Helix-by-helix redesign of a minibinder on a SKP1-type POZ protein

The most distinctive residue of this site is a phenylalanine near the far end of the target chain's contacted surface, where four side chains from the binder's first helix meet in the starting design. The target is the SKP1 component POZ domain-containing protein of Henosepilachna vigintioctopunctata; SKP1 proteins are adaptors that link F-box proteins to cullin in ubiquitin ligases. The binder is a minibinder of 71 residues. All structures and all effects on binding given here come from a structure prediction model, not from laboratory tests.

Target sequence: MTIVKLRTSDGKLFEVDHEVIQCSQVLFTMFQLLGTDDEEIPIPNVTSSIFKKVIEWAEFHISDSRKSGEIDDGRKILDSSISGWDANYVKVHVDTLYEIMQAADYLEINNLSILVCKAFANILKTSSPEELIKTFSTVSIKDEGDGGGD
Starting binder sequence: SLEEEIEKAFEFLIKIAVHIAKYLNKYGKDSDLKDLIEDVNSAAEVLKAYGVDGEEDYAEKIEEVEELAKQ

A model of the two together, with the target as the first chain:
């Protein structure tokens, strides 16, 4: 019911149900500190393209609690499989996956951070030597016009 | 150049390894962290096989991951 307005670093406006941002300790805290529901929450370190990915994950997981991860006493985080919708969610280029990881860390979305960590661990375990070098050498292209790529 | 691509790949490898080690230090077991270090070392050996000079840099950064793991 209550709509939260969020402004990304590239100036795009997102309007989402406040329940969607409960997974983010940063955004939830900022939302609770607003004096009115008309104020926008700035997200200066996240572009709209990456924030869209974050919101897609958060919307799918809206029924999950904002808990700091659902980890039992086993705590073998990297051994647990990625399944269901999450498995498809992480099938993106590593550039995007890295930016999602940075956004999740910045926004303190622990379950998304854990998901991305699992995805990277799987890449390390399953990639051929050639795939690993090719895939990981492209990450530095978030800065245009420099960086030795393209 | 190929050498620059390999260095970029190693830098990224270390960046993600440090991030994962941070979460394993909070939530994981010693065996999770040991597995991560083994995977990072294996990836580093692949990079070395492509003839990358500057092994000192790679060794230092791998030690950084291990130090994070011990906290």
């Amino acid at each position: 019911m209550t709509i939260v307005k969020l402004r990304t670093s590239d100036g795009k406006l997102f309007e989402v149900d406040h329940e969607v941002i409960q997974c983010s300790q940063v955004l939830f805290t900022m939302f609770q500190l607003l004096g009115t529901d008309d104020e926008e929450i700035p997200i200066p370190n996240v572009t709209s393209s990456i924030f869209k990915k974050v919101i897609e994950w958060a919307e799918f997981h809206i029924s999950d609690s904002r808990k700091s991860g659902e980890i039992d006493d086993g705590r073998k985080i990297l051994d647990s499989s990625i399944s269901g919708w999450d498995a498809n969610y992480v099938k993106v280029h590593v550039d995007t996956l890295y930016e999602i990881m940075q956004a999740a860390d910045y926004l303190e979305i622990n379950n998304l951070s854990i998901l991305v960590c699992k995805a990277f661990a799987n890449i390390l375990k399953t990639s051929s030597p050639e795939e690993l070098i090719k895939t990981f050498s492209t990450v530095s292209i978030k800065d245009e016009g420099d960086g030795g790529g393209d | 150049s190929l050498e620059e691509e390999i260095e970029k790949a190693f830098e990224f490898l270390i960046k993600i390894a440090v991030h994962i080690a941070k979460y394993l230090n909070k939530y994981g077991k010693d065996s999770d962290l040991k597995d991560l270090i083994e995977d990072v070392n294996s990836a580093a050996e692949v990079l070395k096989a492509y003839g990358v000079d500057g092994e000192e840099d790679y060794a230092e950064k791998i030690e950084e991951v291990e130090e994070l793991a011990k906290q």

The phenylalanine is the target's Phe136. Around it lie the target's Tyr98 and Phe120, and together they receive binder residues Ala9, Phe12, Leu13 and Ile16 of helix 1. Further along that helix, binder Lys22 pairs with target Asp105 and binder Tyr23 hydrogen-bonds to target Ser113. Binder helix 2 adds a salt bridge from Asp35 to target Lys76, while its Val46, Leu47 and Tyr50 cover target Pro129 and Ile133. Each mutant below is compared with the running best, which at first is this design.

1. The first mutant is F12R, in the middle of binder helix 1. Phe12 lies against target Tyr98, Phe120, Phe136 and Val139. For the F12R variant, the interface with the target is predicted to bind far better, and the mutant becomes the running best. Arg12 forms a salt bridge with target Asp95, and its side chain hydrogen-bonds to the backbone of Phe136 and Thr138 while still touching Phe136. The likely reason is that a positive charge suits Asp95, which phenylalanine cannot pair with.

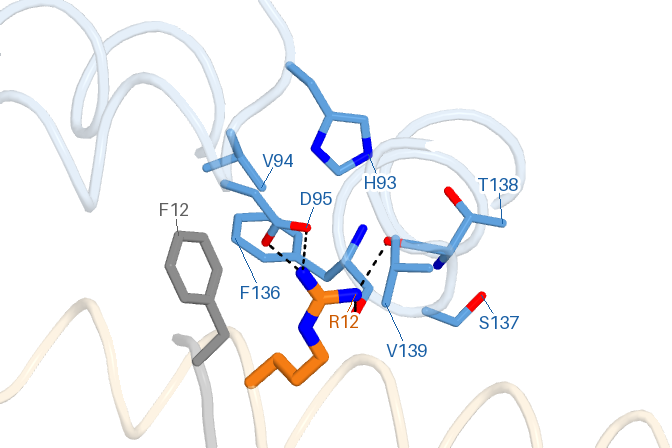
Close-up of F12R, with the old side chain in gray, the new one in orange and target residues, including Asp95, Phe136 and Thr138, in blue. Here and below, any dashes link polar atoms that lie close in one sampled model; the text follows the consensus of the predictions, so the two can differ.

2. The next mutant, L33F/D39Q, changes two positions in binder helix 2. Leu33 has no steady target contact; Asp39 rests against target Leu124 and Lys125. Within the binder, the L33F/D39Q change is predicted to decrease its affinity for the target greatly, so the running best stays. Phe33 gains no contact and Gln39 keeps both of Asp39's, but Arg12 loses its hydrogen bond to the backbone of Thr138 and Ile6 leaves Ile133. The local contacts do not explain the fall, nor show which replacement causes it.

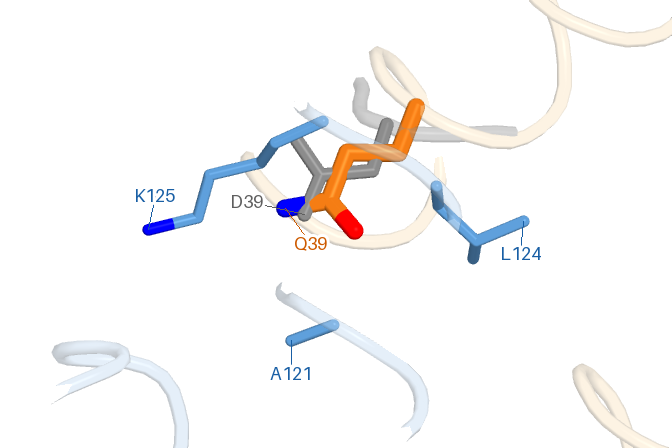
Close-up of D39Q beside target Ala121, Leu124 and Lys125.

3. L36Y/D39S also falls on binder helix 2. Leu36 touches target Phe120, and Asp39 touches Leu124 and Lys125. Against the running best, L36Y/D39S is predicted to leave the binder a poorer binder, by a plain margin, and it is not kept. Tyr36 moves to target Ala121 and Leu124, while Ser39 retains only Leu124. Serine's smaller size probably accounts for the lost Lys125 contact, though the two replacements cannot be separated.

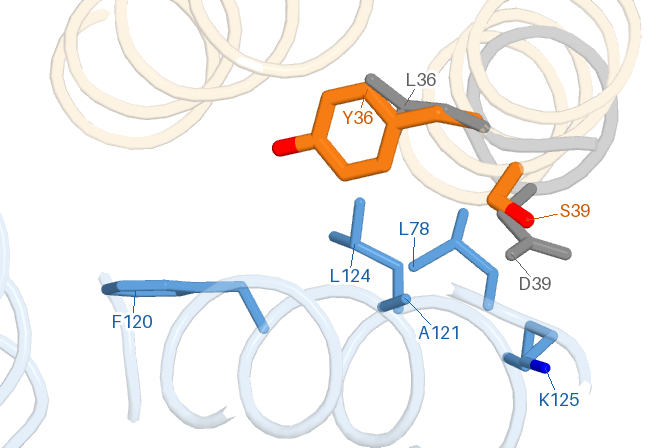
Close-up of L36Y/D39S, with target Phe120, Ala121, Leu124 and Lys125 among the residues drawn.

4. A59D is a single replacement in binder helix 3, where Ala59 has no steady contact with the target. For the A59D variant, the interface with the target is predicted to bind far worse, and the running best is unchanged. Asp59 makes no target contact either. The losses appear on helix 1, where Glu5 gives up its hydrogen bond to Ser137 and Arg12 its bond to the backbone of Phe136. Nothing at position 59 itself explains the result.

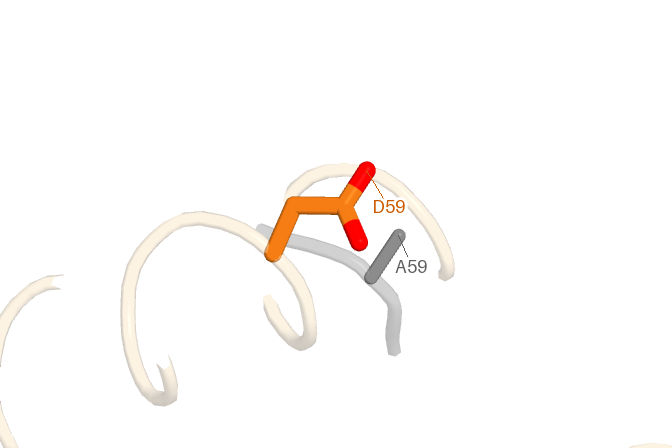
Close-up of A59D, where no target residue is close enough to be drawn.

5. R12E/N41L pairs the helix 1 position facing target Asp95 with one in helix 2. Arg12 holds the Asp95 salt bridge and the backbone of Phe136 and Thr138; Asn41 has no steady contact. Within the binder, the R12E/N41L change is predicted to decrease its affinity for the target greatly, and it is dropped. The pose shifts, and Glu12 now touches Phe136 and Ile141 and hydrogen-bonds to the backbone of Ile141. Leu41 still touches nothing. A negative charge cannot pair with Asp95, which plausibly contributes, although N41L is not tested alone.

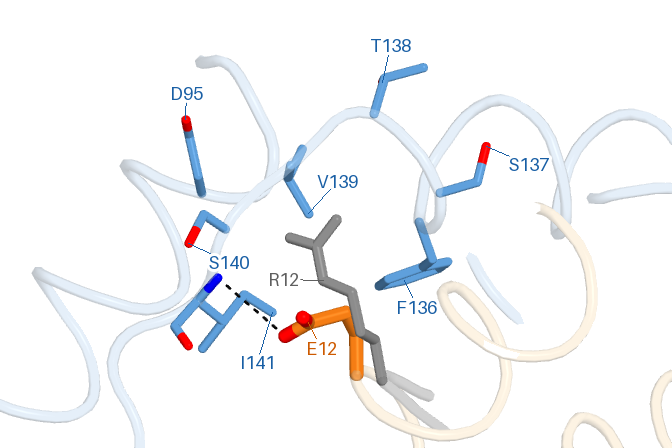
Close-up of R12E, with target Asp95, Phe136, Thr138 and Ile141 among the residues drawn.

6. R12K/K29R swaps one positive residue for another at two places. Arg12 has the contacts just described, and Lys29, in the loop after helix 1, touches target Gly74 and Lys76. Against the running best, R12K/K29R is predicted to leave the binder a far poorer binder, and Arg12 and Lys29 remain. The model settles on no reliable placement for this mutant, so its new contacts cannot be read. Since both replacements keep their charge, charge alone does not explain the loss.

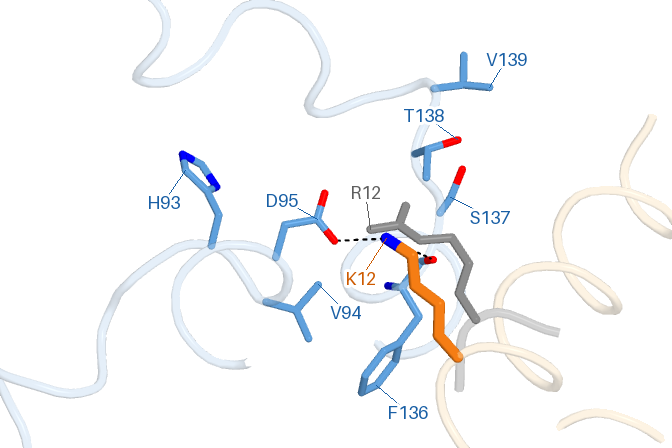
Close-up of R12K, with target Asp95, Phe136 and Thr138 among the residues drawn.

7. A17T/D32E changes helix 1 and the start of helix 2. Ala17 touches target Phe120; Asp32 touches Lys76 and Ile77, and its side chain hydrogen-bonds to the backbone of Ile77 and Leu78. For the A17T/D32E variant, the interface with the target is predicted to bind far worse, and the running best stands. Glu32 reproduces all of Asp32's contacts, whereas Thr17 loses Phe120. The larger, more polar threonine may fit less well there, but the pair leaves this unproven.

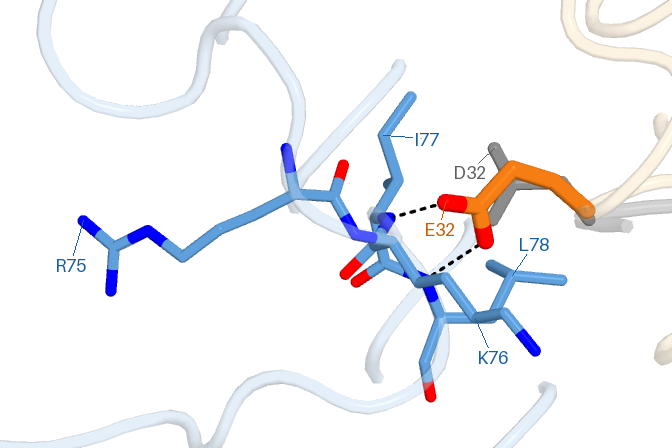
Close-up of D32E beside target Arg75, Lys76, Ile77 and Leu78.

8. L13F/I20H alters two nonpolar residues of helix 1. Leu13 packs against target Leu124 and Phe136, and Ile20 against Cys117 and Phe120. Within the binder, the L13F/I20H change is predicted to decrease its affinity for the target greatly, and it is not carried forward. The predicted complex is too uncertain to assign contacts to Phe13 or His20. Histidine's polarity probably suits the surroundings of Phe120 less well than isoleucine does, but the share of each replacement is unknown.

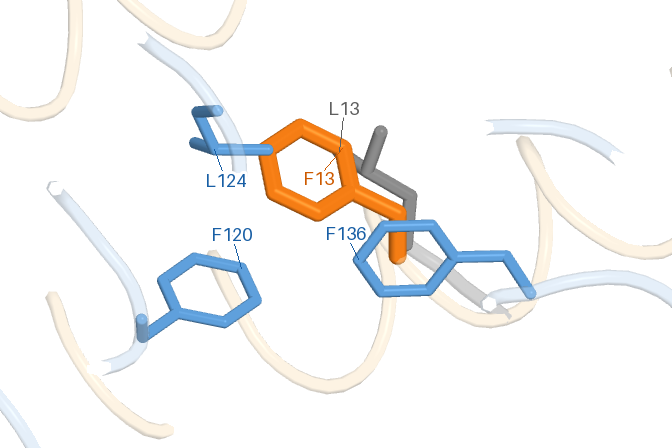
Close-up of L13F, laid onto the earlier design's pose, beside target Phe120, Leu124 and Phe136.

9. E5Q/R12F lies wholly on helix 1. Glu5 hydrogen-bonds to target Ser137, and Arg12 joins Asp95 to the backbone of Phe136 and Thr138. Against the running best, E5Q/R12F is predicted to leave the binder a far poorer binder, and the running best is retained. Phe12 spreads over Val94, Tyr98, Phe120, Phe136 and Val139, and Gln5 touches Ser137 without the hydrogen bond. More nonpolar contact apparently does not make up for the missing charge pair, though E5Q may add to the loss.

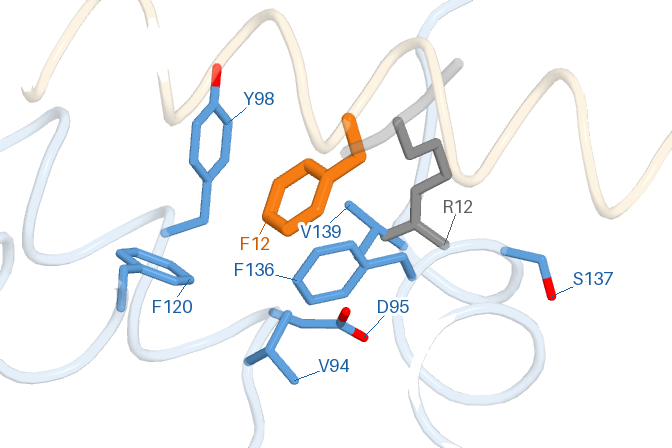
Close-up of R12F, with target Val94, Asp95, Tyr98, Phe120 and Phe136 among the residues drawn.

10. D39Q is now made alone. Asp39, on helix 2, rests on target Leu124 and Lys125. For the D39Q variant, the interface with the target is predicted to bind far worse, so Asp39 stays. Gln39 keeps Leu124 but not Lys125, and Arg12, on the other helix, loses its hydrogen bonds to the backbone of Phe136 and Thr138. One lost contact at position 39 seems too little to explain so large a fall.

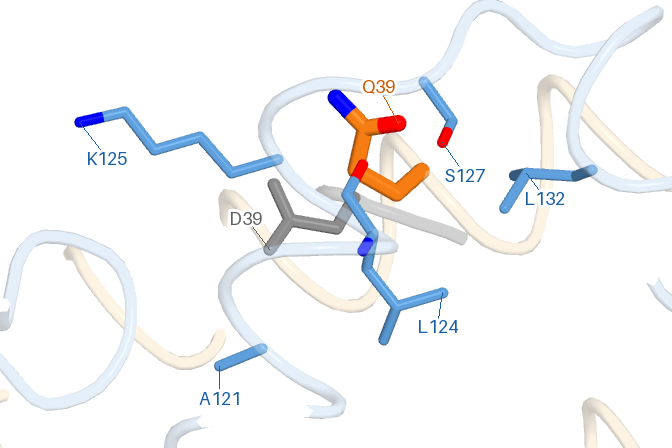
Close-up of D39Q, with target Ala121, Leu124 and Lys125 among the residues drawn.

11. R12Y is a single replacement at the helix 1 position that pairs with target Asp95 and reaches the backbone of Phe136 and Thr138. Within the binder, the R12Y change is predicted to decrease its affinity for the target greatly, and Arg12 is kept. Tyr12 touches Tyr98, Phe136 and Val139, and its side chain hydrogen-bonds to the backbone of Val94. An aromatic ring with a polar group still lacks the positive charge that Asp95 can pair with, which is the likely reason.

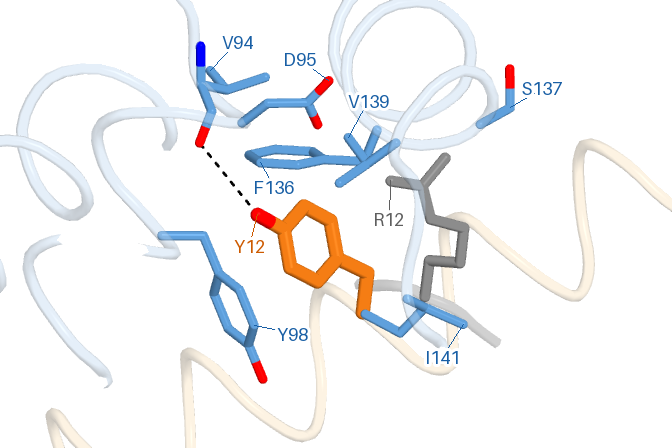
Close-up of R12Y, with target Val94, Asp95, Tyr98, Phe136 and Val139 among the residues drawn.

12. L2F/A17L enlarges two helix 1 residues. Leu2 only grazes target Ile133, and Ala17 touches Phe120. Against the running best, L2F/A17L is predicted to leave the binder a far poorer binder, and neither replacement is kept. Phe2 gains firm contact with Ile133, but Leu17 loses Phe120 and has only a marginal contact with Leu124. Leucine may be too bulky for the place alanine fills, an inference the paired change cannot confirm.

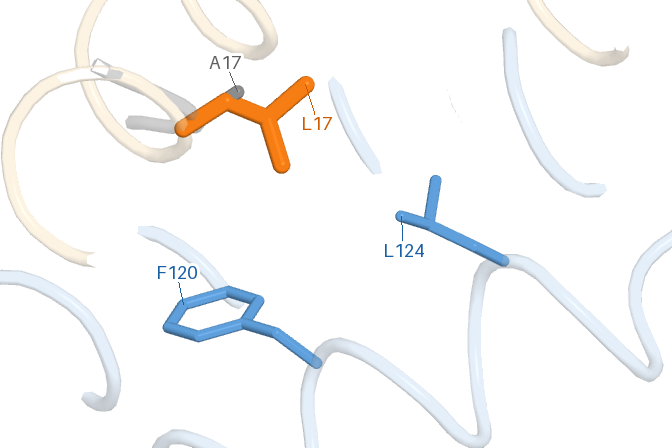
Close-up of A17L beside target Phe120 and Leu124.

13. I16F/H19M changes neighboring contact positions on helix 1. Ile16 packs against target Val94, Tyr98, Phe120 and Phe136; His19 meets Tyr98, Met101 and Gln102. For the I16F/H19M variant, the interface with the target is predicted to bind better, by a plain margin, and this mutant becomes the running best. Phe16 leaves Phe136 but gains Leu97 and Val116, while Met19 keeps Tyr98 and Met101. Larger and less polar side chains probably suit this nonpolar patch, with the credit shared between them.

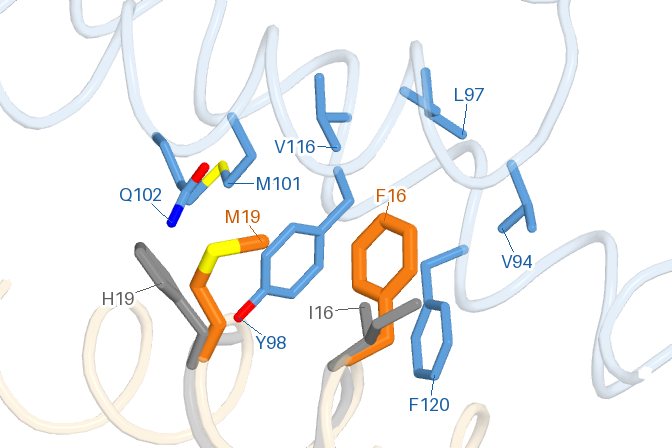
Close-up of I16F/H19M, with target Leu97, Tyr98, Met101, Val116 and Phe120 among the residues drawn.

14. K26R is made near the end of helix 1, where Lys26 has no steady target contact. Within the binder, the K26R change is predicted not to alter its affinity for the target, and the running best remains as it was. Arg26 also makes no steady contact. An exchange of like charges away from the interface would be expected to matter little.

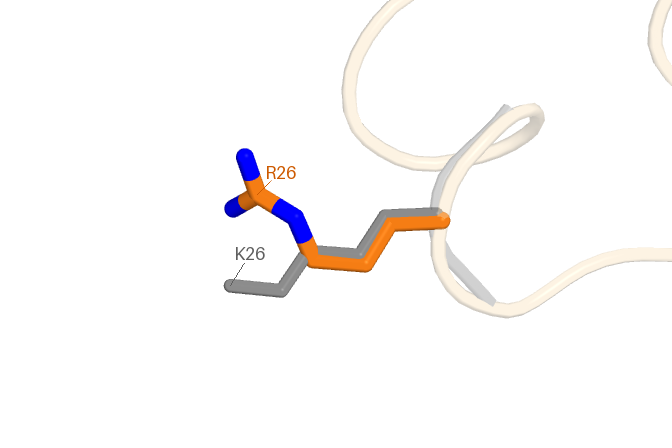
Close-up of K26R, where no target residue is close enough to be drawn.

15. Y23F removes a hydroxyl from helix 1. Tyr23 touches target Met101, Ser113 and Cys117 and hydrogen-bonds to Asn110. Against the running best, Y23F is predicted to leave the binder essentially unchanged as a binder, and Tyr23 stays. Phe23 loses the hydrogen bond but touches Asn110 and Ile114 as well as the earlier three residues. The retained aromatic ring may offset the lost bond.

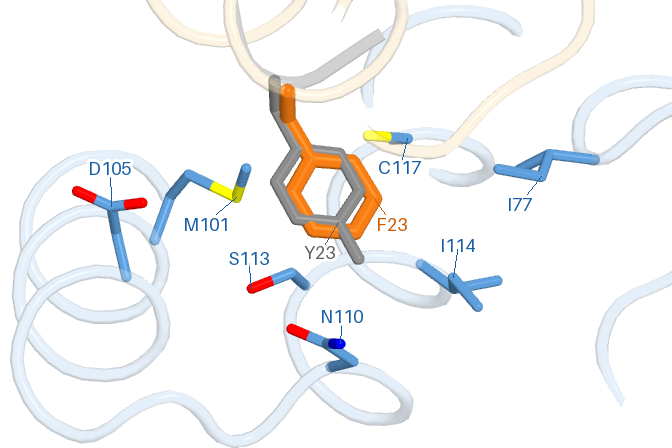
Close-up of Y23F, with target Met101, Asn110, Ser113, Ile114 and Cys117 among the residues drawn.

16. D39Q is made once more, now alongside Phe16 and Met19. Asp39 again touches target Leu124 and Lys125. For this D39Q variant, the interface with the target is predicted to bind no differently, and Asp39 is retained. Gln39 keeps both contacts and adds Ala121. Arg12's hydrogen bonds are not disturbed this time, which fits the milder outcome without explaining why the background matters.

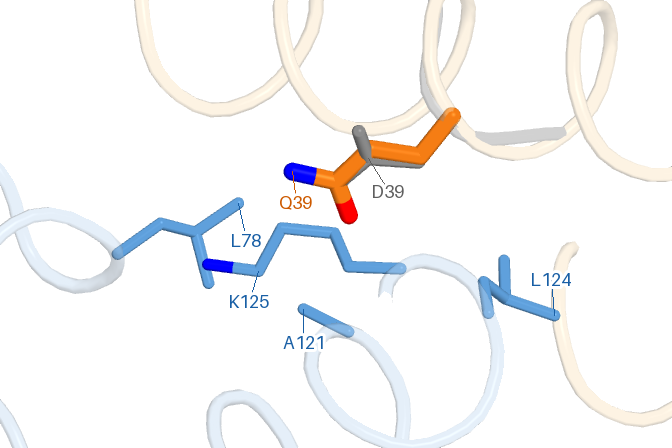
Close-up of D39Q beside target Leu78, Ala121, Leu124 and Lys125.

The overall best is therefore the mutant from paragraph 13, which carries F12R/I16F/H19M and is predicted to bind far better than the starting design.

Final binder sequence: SLEEEIEKAFERLIKFAVMIAKYLNKYGKDSDLKDLIEDVNSAAEVLKAYGVDGEEDYAEKIEEVEELAKQ

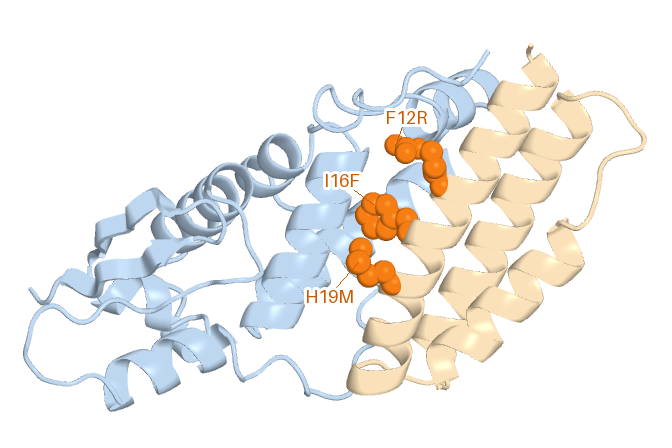
The whole final complex, with the target in pale blue, the binder in pale orange and the side chains that differ from the start as orange spheres.

What this target wants, as far as the predictions favor anything, is a first helix that combines one well-placed positive charge with a nonpolar face. Binder position 12 carries the clearest lesson. Arginine there meets target Asp95 and the backbone of Phe136 and Thr138, and it is favored over phenylalanine and tyrosine in single replacements. Glutamate and lysine also fare worse, but only in paired mutants.

Around target Tyr98, Met101 and Phe120, the predictions favor phenylalanine at position 16 together with methionine at 19. Position 17 appears to want small alanine, and positions 13 and 20 their leucine and isoleucine, but every test of these three involves a second replacement. At position 23 an aromatic ring seems to suffice, with or without the hydroxyl.

On helix 2, Asp32 and Asp35 serve target Lys76, while Val46, Leu47 and Tyr50 cover Pro129 and Ile133; these residues are largely untested. Leucine at 36 is a tentative preference. Aspartate at 39 is the safer choice, since glutamine is costly in one background and neutral in another. Away from the contacts, position 26 accepts either positive residue, yet a new negative charge at position 59 is best avoided, for reasons the contacts do not reveal.